Designing a nanobody against an Acinetobacter YCII-related protein

The target is a YCII-related domain-containing protein from Acinetobacter, and the sequence used may represent just one domain of it.

Target sequence: MYIIQLQYQKPLEEVDVYLRDHVKWLKQQFECGHFIAAGRKDPVTGGVLFAKNMPLAELEEILKLDPFQAVAQYDITKLDVGLTHADFENLKGI

The binder is a nanobody (VHH) of 126 residues.

Starting sequence: EVQLVESGGGLVQPGGSLRLSCAASGRLDSDSAMAWFRQAPGQEREFVAGINKNGRRILYADSVRGRFTNSRDNSKNTLYLQMNSLRAEDTAVYYCAAGDWLLLFYSPNPKNLDYWGQGTLVTVSS

Predicted complex (target, then binder):
């Protein structure tokens, strides 16, 4: 799986300009099954996305469509889950 | 069409309590949130509290955290705001609003809410 950290590069007022389109894009990615979870950082400096395993180039093309490209920097980490609590075994191999 | 009607406003002394209610009529989407905003004279509307449809996610403005409790009763389509330890700066018209949860979650801005009530006045004064 991938962990994608978004770091806002603009004031929140400017980020808000893109928020409706970002949420629309995000919902489409969940509908397609590309994303596992999404959240807002606390404190509010950006967001975090969790994506299923896929070719990195495919993930990068998906992220290019994110309207937040105008206001955020993206950090992609590939995570291979090796150990889970018994209730979260479905995190392995995704 | 969604309609929102607030009640429970009034005059209260500092340190006192009030409970606001907002009755919703009509159909909200499955992702719908409800929220409280307030507006003091000469100020813009500001976020107070928000709650998602199932009530498991609750957001508060820093200025009210620990003093106000936001809740909803989905069987009655009613939103509540329990306000404790009231201060003079809490004096405002309190508005009920409804809209998309993700928009409210990421940015609790009035422009992100689709439906608004008429407001109920809360006055905190000696």
């Amino acid at each position: 799986m991938y962990i994608i950290q978004l770091q806002y590069q603009k004031p929140l007022e400017e980020v808000d300009v893109y928020l409706r389109d970002h949420v629309k894009w995000l919902k489409q990615q969940f509908e397609c099954g590309h994303f596992i979870a999404a959240g807002r950082k606390d404190p509010v400096t950006g967001g975090v996305l969790f994506a299923k395993n896929m070719p990195l180039a495919e993930l990068e093309e998906i992220l290019k469509l994110d309207p937040f490209q105008a206001v955020a920097q993206y950090d992609i980490t590939k995570l291979d889950v090796g150990l889970t609590h018994a209730d979260f075994e479905n995190l392995k191999g995704i | 069409e969604v309609q929102l009607v607030e009640s429970g406003g009034g005059l209260v002394q500092p340190g006192g309590s009030l409970r606001l209610s907002c009755a919703a009529s009509g159909r909200l989407d499955s992702d719908s949130a409800m929220a409280w905003f307030r507006q003091a004279p000469g100020q813009e509307r500001e976020f107070v509290a928000g709650i998602n449809k199932n009530g498991r996610r609750i957001l508060y403005a820093d200025s009210v955290r620990g003093r106000f409790t936001n809740s909803r009763d989905n069987s009655k389509n009613t939103l509540y705001l329990q306000m404790n330890s009231l201060r003079a700066e809490d004096t405002a018209v309190y508005y009920c609003a409804a809209g998309d949860w993700l928009l409210l979650f990421y940015s609790p801005n009035p422009k992100n809410l689709d439906y608004w009530g008429q407001g109920t006045l809360v006055t905190v004064s000696s």

The site on the target combines helical residues (Leu12, Val15, Asp16, Val17, Leu19, Arg20, Val23, Leu26, Lys27), strand residues (Tyr8, Ala38, Gly39, Arg40) and the loop residue Val44. The starting nanobody meets it through CDR3, its third binding loop. Numbering is sequential along each chain and follows no antibody scheme.

Every structure and effect described here is a computed prediction, untested by experiment. Each round makes one or more swaps in the parent, meaning the best nanobody so far, and compares the result with it.

Round 1. Problem: What does S107G, in CDR3, do to the starting design? Solution: Predicted binding is about the same, and the parent stays. The binder's Ser107 hydrogen-bonds to target Asp16, whereas glycine only grazes the target's Asp16, Leu19 and Arg40. The serine's hydrogen bond therefore seems to be worth little, perhaps because water can satisfy the same polar groups.

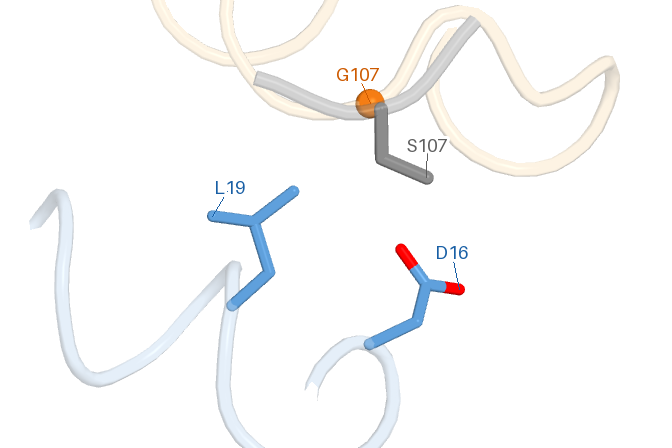
S107G beside target Asp16 and Leu19, with the old side chain in gray, the new one in orange and target residues in blue. The close-ups each come from a single predicted structure, whose polar contacts are dashed; some don't hold up in repeat predictions, and the text doesn't count them.

Round 2. Problem: How does S107I fare at the same position? Solution: It is predicted to bind better and becomes the parent. Isoleucine gives up the hydrogen bond but rests against target Leu12, Asp16 and Leu19. Meanwhile the binder's Asn109 and Asn112 gain hydrogen bonds to target Asp16, and its Lys111 gains a salt bridge there. The likely benefit is that a nonpolar side chain covers the leucines while its neighbors satisfy the aspartate.

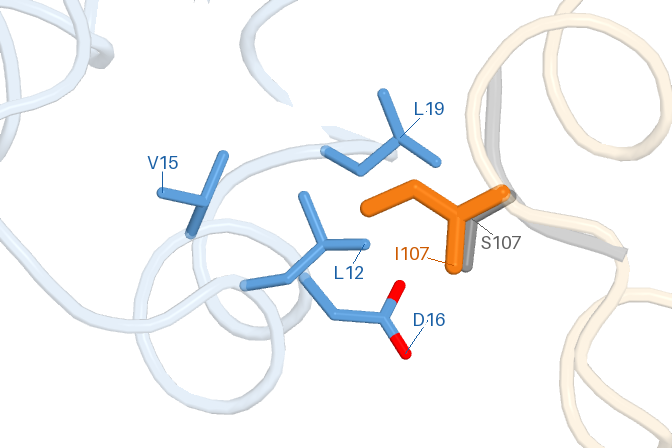
S107I with target Leu12, Val15, Asp16 and Leu19.

Round 3. Problem: What follows from K111N, which removes a positive charge from CDR3? Solution: Predicted affinity is essentially unchanged, so the parent is kept. Asparagine loses the salt bridge to target Asp16 but keeps the backbone hydrogen bond to target Arg20, and binder Asn109 now also presses against the aspartate. The charge at 111 appears dispensable in this setting.

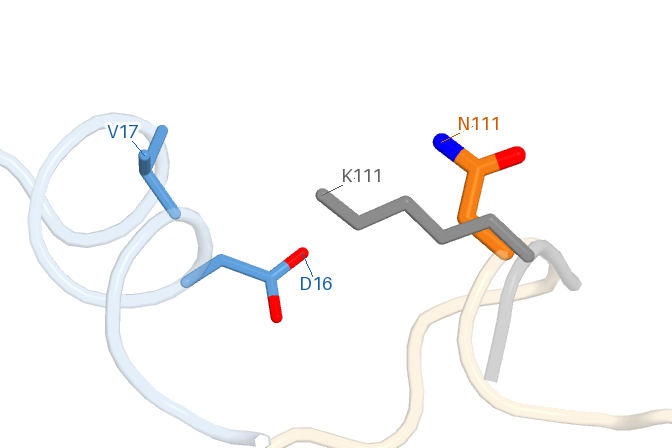
K111N with target Asp16 and Val17.

Round 4. Problem: How does Y106H, exchanging one ring for another in CDR3, compare with the parent? Solution: It comes out behind in the prediction and is dropped. Binder Tyr106 lies against target Leu19, Gly39 and Arg40, linking the helical and strand parts of the site. Histidine retains only Leu19, which suggests that its smaller, more polar ring cannot span the gap.

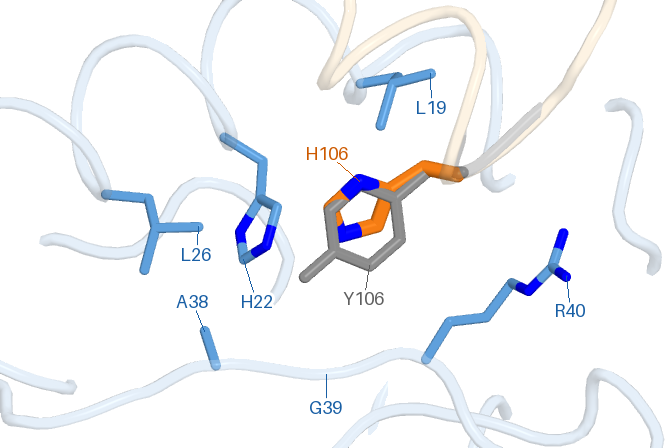
Y106H with target Leu19, His22, Leu26, Ala38, Gly39 and Arg40.

Round 5. Problem: What is the effect of I107D/K111R, both in CDR3? Solution: Predicted binding is weaker, and the pair is set aside. Asp107 still touches target Leu19, but it loses the packing on target Leu12 and Asp16 and brings a negative charge close to that aspartate. Arg111 preserves the lysine's contacts. Elsewhere, binder Asn109 and Asn112 lose their hydrogen bonds to target Asp16, and binder Asp114 loses a salt bridge with target Arg20. Charge repulsion is a plausible cause, though the swaps are not separated.

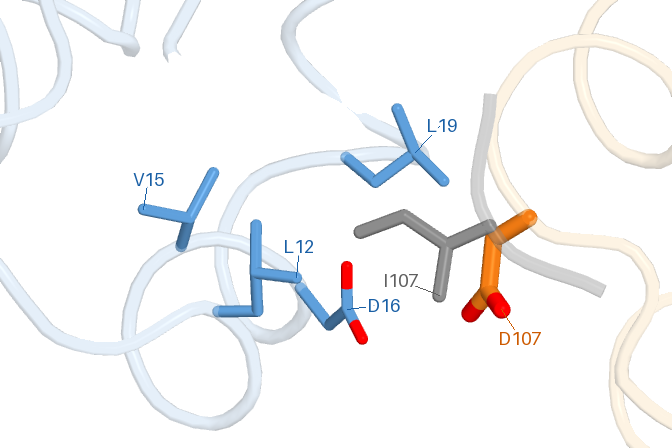
I107D with target Leu12, Val15, Asp16 and Leu19.

Round 6. Problem: How does the nanobody respond to D100Y/N112R in CDR3? Solution: The pair is computed to be strongly unfavorable and is not kept. In the parent, Asp100 forms a salt bridge with target Lys27, and Asn112 hydrogen-bonds to target Asp16. The variant cannot be placed reliably on the target, so its contacts are unknown. Losing the acid or crowding the interface with bulkier side chains could each be responsible.

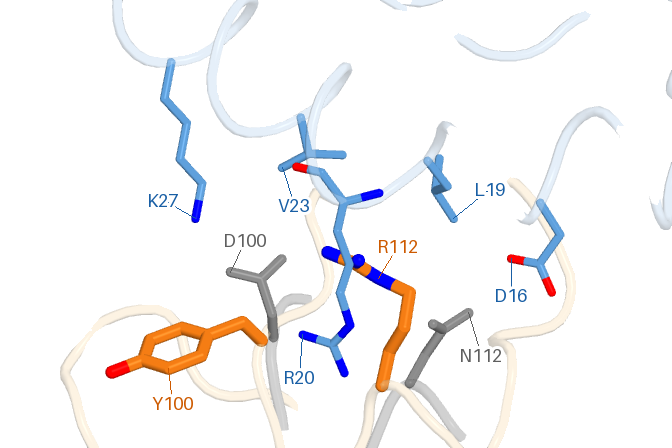
D100Y/N112R laid onto the parent's pose, with target Asp16, Leu19, Arg20, Val23 and Lys27.

Round 7. Problem: What happens with D31G/Y106R, in CDR1 and CDR3 respectively? Solution: Predicted affinity decreases sharply, and the parent stands. Binder Asp31 only brushes target Lys27 at this stage, while Tyr106 nestles against target Leu19, Gly39 and Arg40. No trustworthy binding arrangement emerges for the variant. Arginine would replace an aromatic ring with a positive charge near target Arg40, a probable mismatch, but the glycine may contribute too.

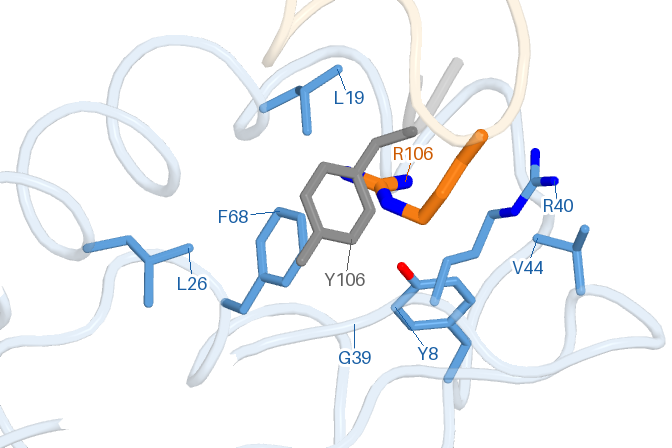
Y106R laid onto the parent's pose, with target Tyr8, Leu19, Leu26, Gly39, Arg40, Val44 and Phe68.

Round 8. Problem: What does L103I, a change of isomer in CDR3, do? Solution: The variant is predicted to bind worse and is discarded. Both side chains contact target Leu19, Arg20 and Val23. However, binder Lys111 loses its salt bridge to target Asp16 and its backbone hydrogen bond to target Arg20, while binder Asn112 picks up a backbone bond to that arginine. Isoleucine branches closer to the main chain than leucine does, which may shift the loop.

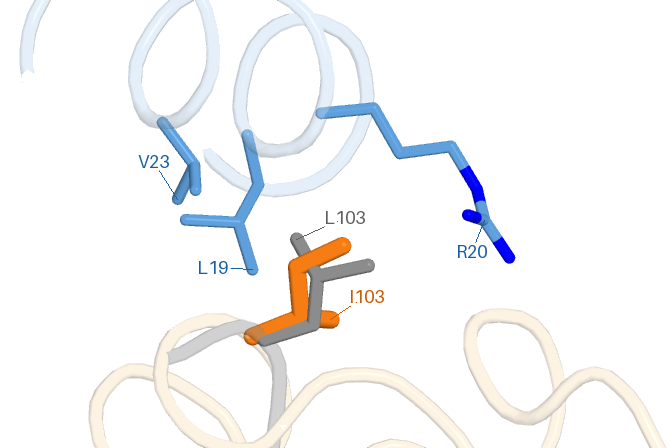
L103I with target Leu19, Arg20 and Val23.

Round 9. Problem: How does K53W, in CDR2, affect the design? Solution: It comes out ahead in the prediction and is carried forward. Neither lysine nor tryptophan at this position touches the target consistently, so the contacts do not explain the gain. An indirect effect on the nanobody's own loops is possible.

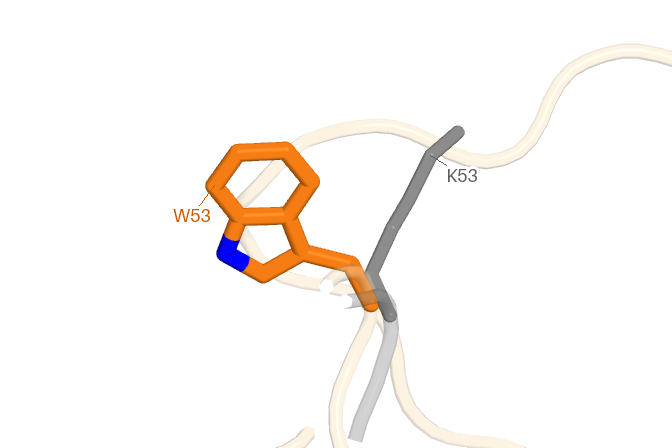
K53W, with no target residue close enough to be drawn.

Round 10. Problem: What comes of N109S/K111H in CDR3? Solution: Predicted affinity increases, and both swaps enter the parent. Ser109 hydrogen-bonds to target Asp16, as the asparagine did. His111 replaces the lysine's packing and salt bridge there with a hydrogen bond, and keeps the backbone bond to target Arg20. Binder Tyr106 also gains a hydrogen bond to the backbone of target Gly39. The loop may be better seated, but this round alone cannot credit either swap.

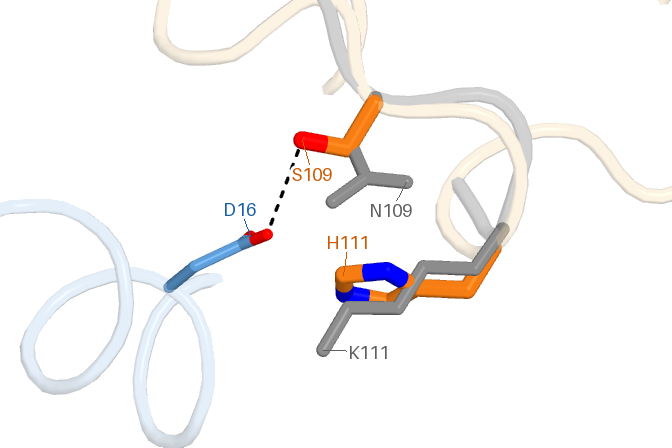
N109S/K111H with target Asp16.

Round 11. Problem: How does the CDR3 pair D100G/I107V perform? Solution: Predicted binding is much weaker, so neither swap is retained. The parent's Asp100 pairs with target Lys27, and its Ile107 by now covers target Leu12, Val15, Asp16 and Leu19. The variant's position on the target is too uncertain to read contacts from. Glycine removes the charge and valine shortens the nonpolar side chain, and either or both could matter.

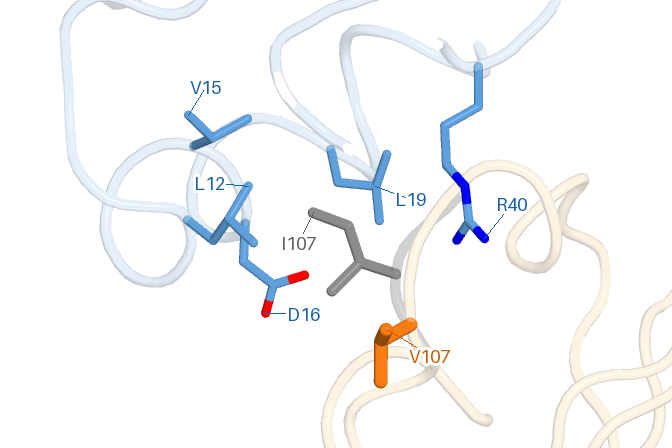
I107V with target Leu12, Val15, Asp16, Leu19 and Arg40.

Round 12. Problem: What does S109N, restoring the original CDR3 residue, change? Solution: The prediction is about level with the parent, which keeps its serine. Either residue hydrogen-bonds to target Asp16, so both small polar side chains seem adequate. Because undoing N109S costs so little, the gain in round 10 probably owes more to binder His111.

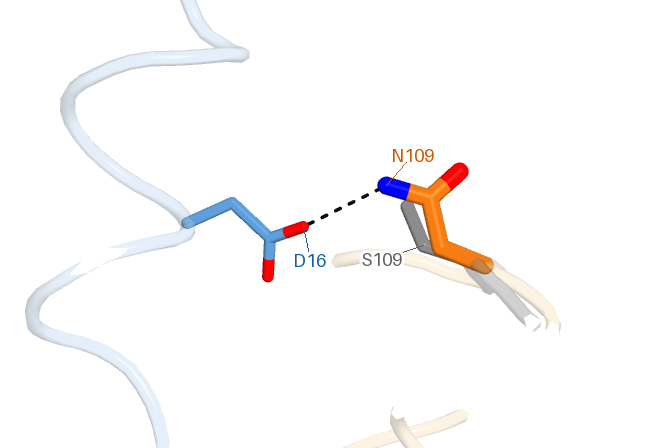
S109N with target Asp16.

Round 13. Problem: What is the result of D31N/D100Y, in CDR1 and CDR3? Solution: The variant falls far behind in the prediction and is rejected. In this parent, binder Asp31 and Asp100 both form salt bridges with target Lys27. With those acids gone, the model finds no dependable placement. Every variant that replaces Asp100 shares this fate, which points to that charge pairing as important, although each also carries another swap.

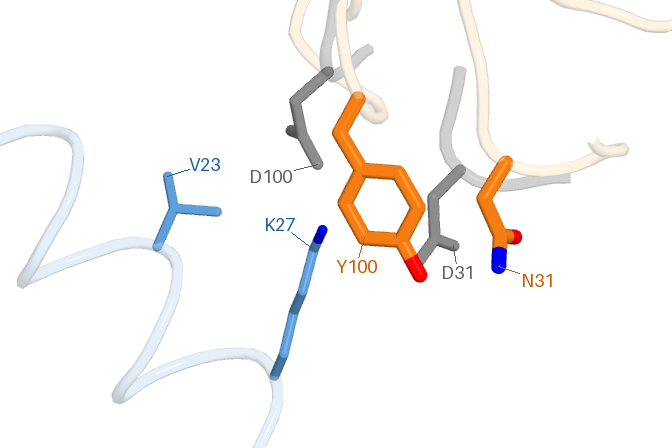
D31N/D100Y laid onto the parent's pose, with target Val23 and Lys27.

Round 14. Problem: Where does N52E/H111K, in CDR2 and CDR3, leave the design? Solution: The pair is computed to be favorable and gives the new parent. Binder position 52 has no lasting target contact as either asparagine or glutamate. The restored Lys111 lies against target Asp16 and hydrogen-bonds to its backbone, while the backbone bond to target Arg20 persists. Since an earlier gain came with the opposite swap at 111, lysine cannot be called generally superior, and an indirect contribution from Glu52 remains possible.

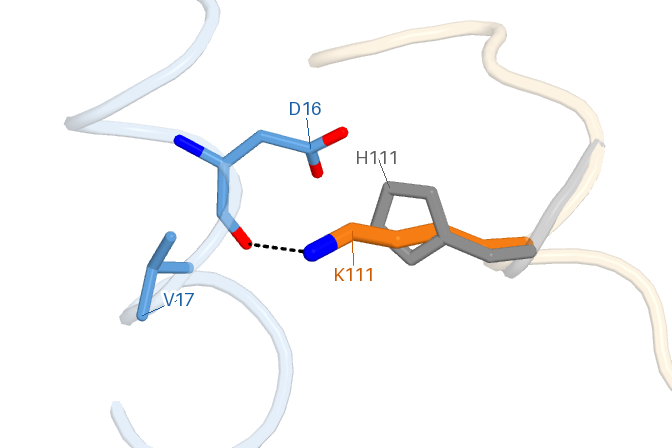
H111K with target Asp16 and Val17.

Round 15. Problem: What does I107V/K111F do in CDR3? Solution: It is predicted to bind far worse, and the parent is unchanged. Val107 still meets target Asp16 and Leu19 but no longer reaches Leu12 or Val15. Phe111 keeps the backbone bond to target Arg20 and loses the lysine's contacts with target Asp16. The hydrogen bonds from binder Tyr106 to target Gly39 and from binder Ser109 to target Asp16 also disappear. Thinner nonpolar coverage and poorer polar pairing may both contribute.

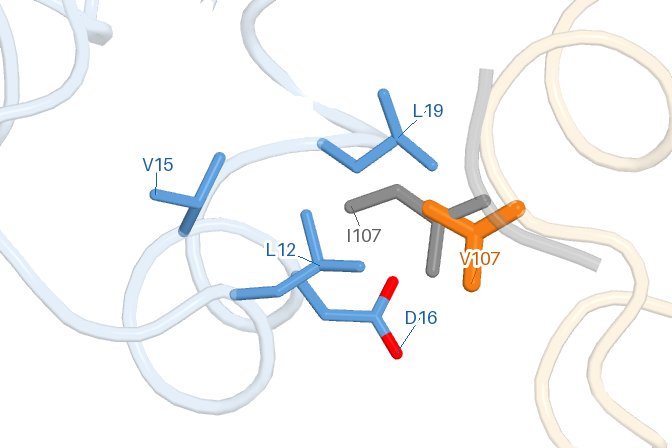
I107V with target Leu12, Val15, Asp16 and Leu19.

Round 16. Problem: How does L28F/S109P, in CDR1 and CDR3, compare? Solution: Predicted affinity decreases greatly, and both swaps are dropped. Binder position 28 makes no stable target contact with either residue. Pro109 touches target Asp16 but cannot donate the serine's hydrogen bond. Binder Tyr106 loses its bond to target Gly39 and Ile107 leaves target Leu12, although binder Asn112 gains a backbone bond to target Arg20. Proline's rigid ring may distort the loop, but an effect of Phe28 is not excluded.

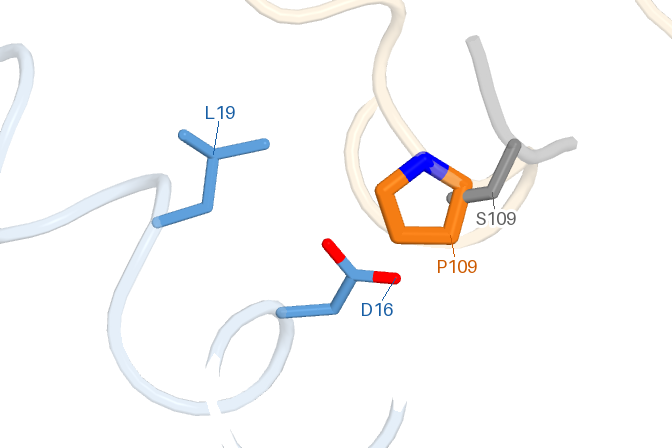
S109P with target Asp16 and Leu19.

Round 17. Problem: What is the outcome of L103V/Y106T in CDR3? Solution: Predicted binding is weaker, so the parent remains. Val103 keeps target Leu19 and Val23 but loses Arg20. Thr106 touches only target Leu19, giving up the tyrosine's contacts with Gly39 and Arg40. Binder Ile107 also slips off target Leu12, and a backbone bond to target Arg20 is lost at Lys111 and gained at Asn112. Both new side chains are probably too short, though their shares of the loss are unknown.

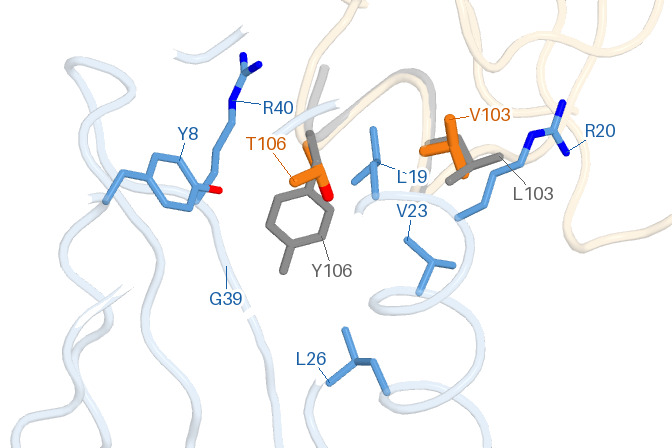
L103V/Y106T with target Tyr8, Leu19, Arg20, Val23, Leu26, Gly39 and Arg40.

The best design overall comes from round 14 and differs from the start by N52E/K53W/S107I/N109S. It is predicted to bind far better than the starting nanobody, and its interface is modelled with confidence.

Final sequence: EVQLVESGGGLVQPGGSLRLSCAASGRLDSDSAMAWFRQAPGQEREFVAGIEWNGRRILYADSVRGRFTNSRDNSKNTLYLQMNSLRAEDTAVYYCAAGDWLLLFYIPSPKNLDYWGQGTLVTVSS

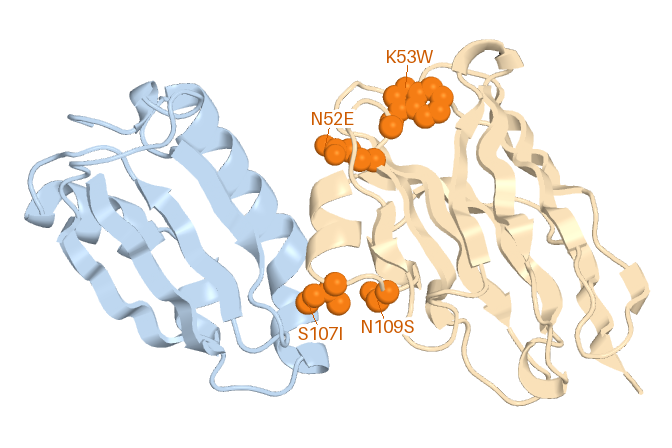
The whole final complex, with the target in pale blue, the binder in pale orange and the side chains that differ from the start as orange spheres.

Against this target, the predictions favor a CDR3 with a well-fitted nonpolar center. Binder Leu102 and Leu103 cover the helical surface around target Val23, and Ile107 covers target Leu12, Val15 and Leu19. Phe105 and Tyr106 bring aromatic rings to target Gly39 and Arg40, supported by hydrogen bonds involving backbone atoms.

Around that center, the predictions favor complementary polar groups. Binder Asp31 and Asp100 pair with target Lys27, and Asp114 pairs with target Arg20. Target Asp16 takes hydrogen bonds from serine or asparagine at binder position 109 and from Asn112, while position 111 tolerates lysine, histidine or asparagine. Trp53 improves the prediction without steady target contact, and Glu52 accompanies another gain, both for unclear reasons.

The predictions argue against isoleucine at 103 and histidine at 106. With less certainty, because the evidence comes from paired swaps, they also disfavor replacing Asp100, valine at 103, threonine or arginine at 106, valine or aspartate at 107, proline at 109 and phenylalanine at 111.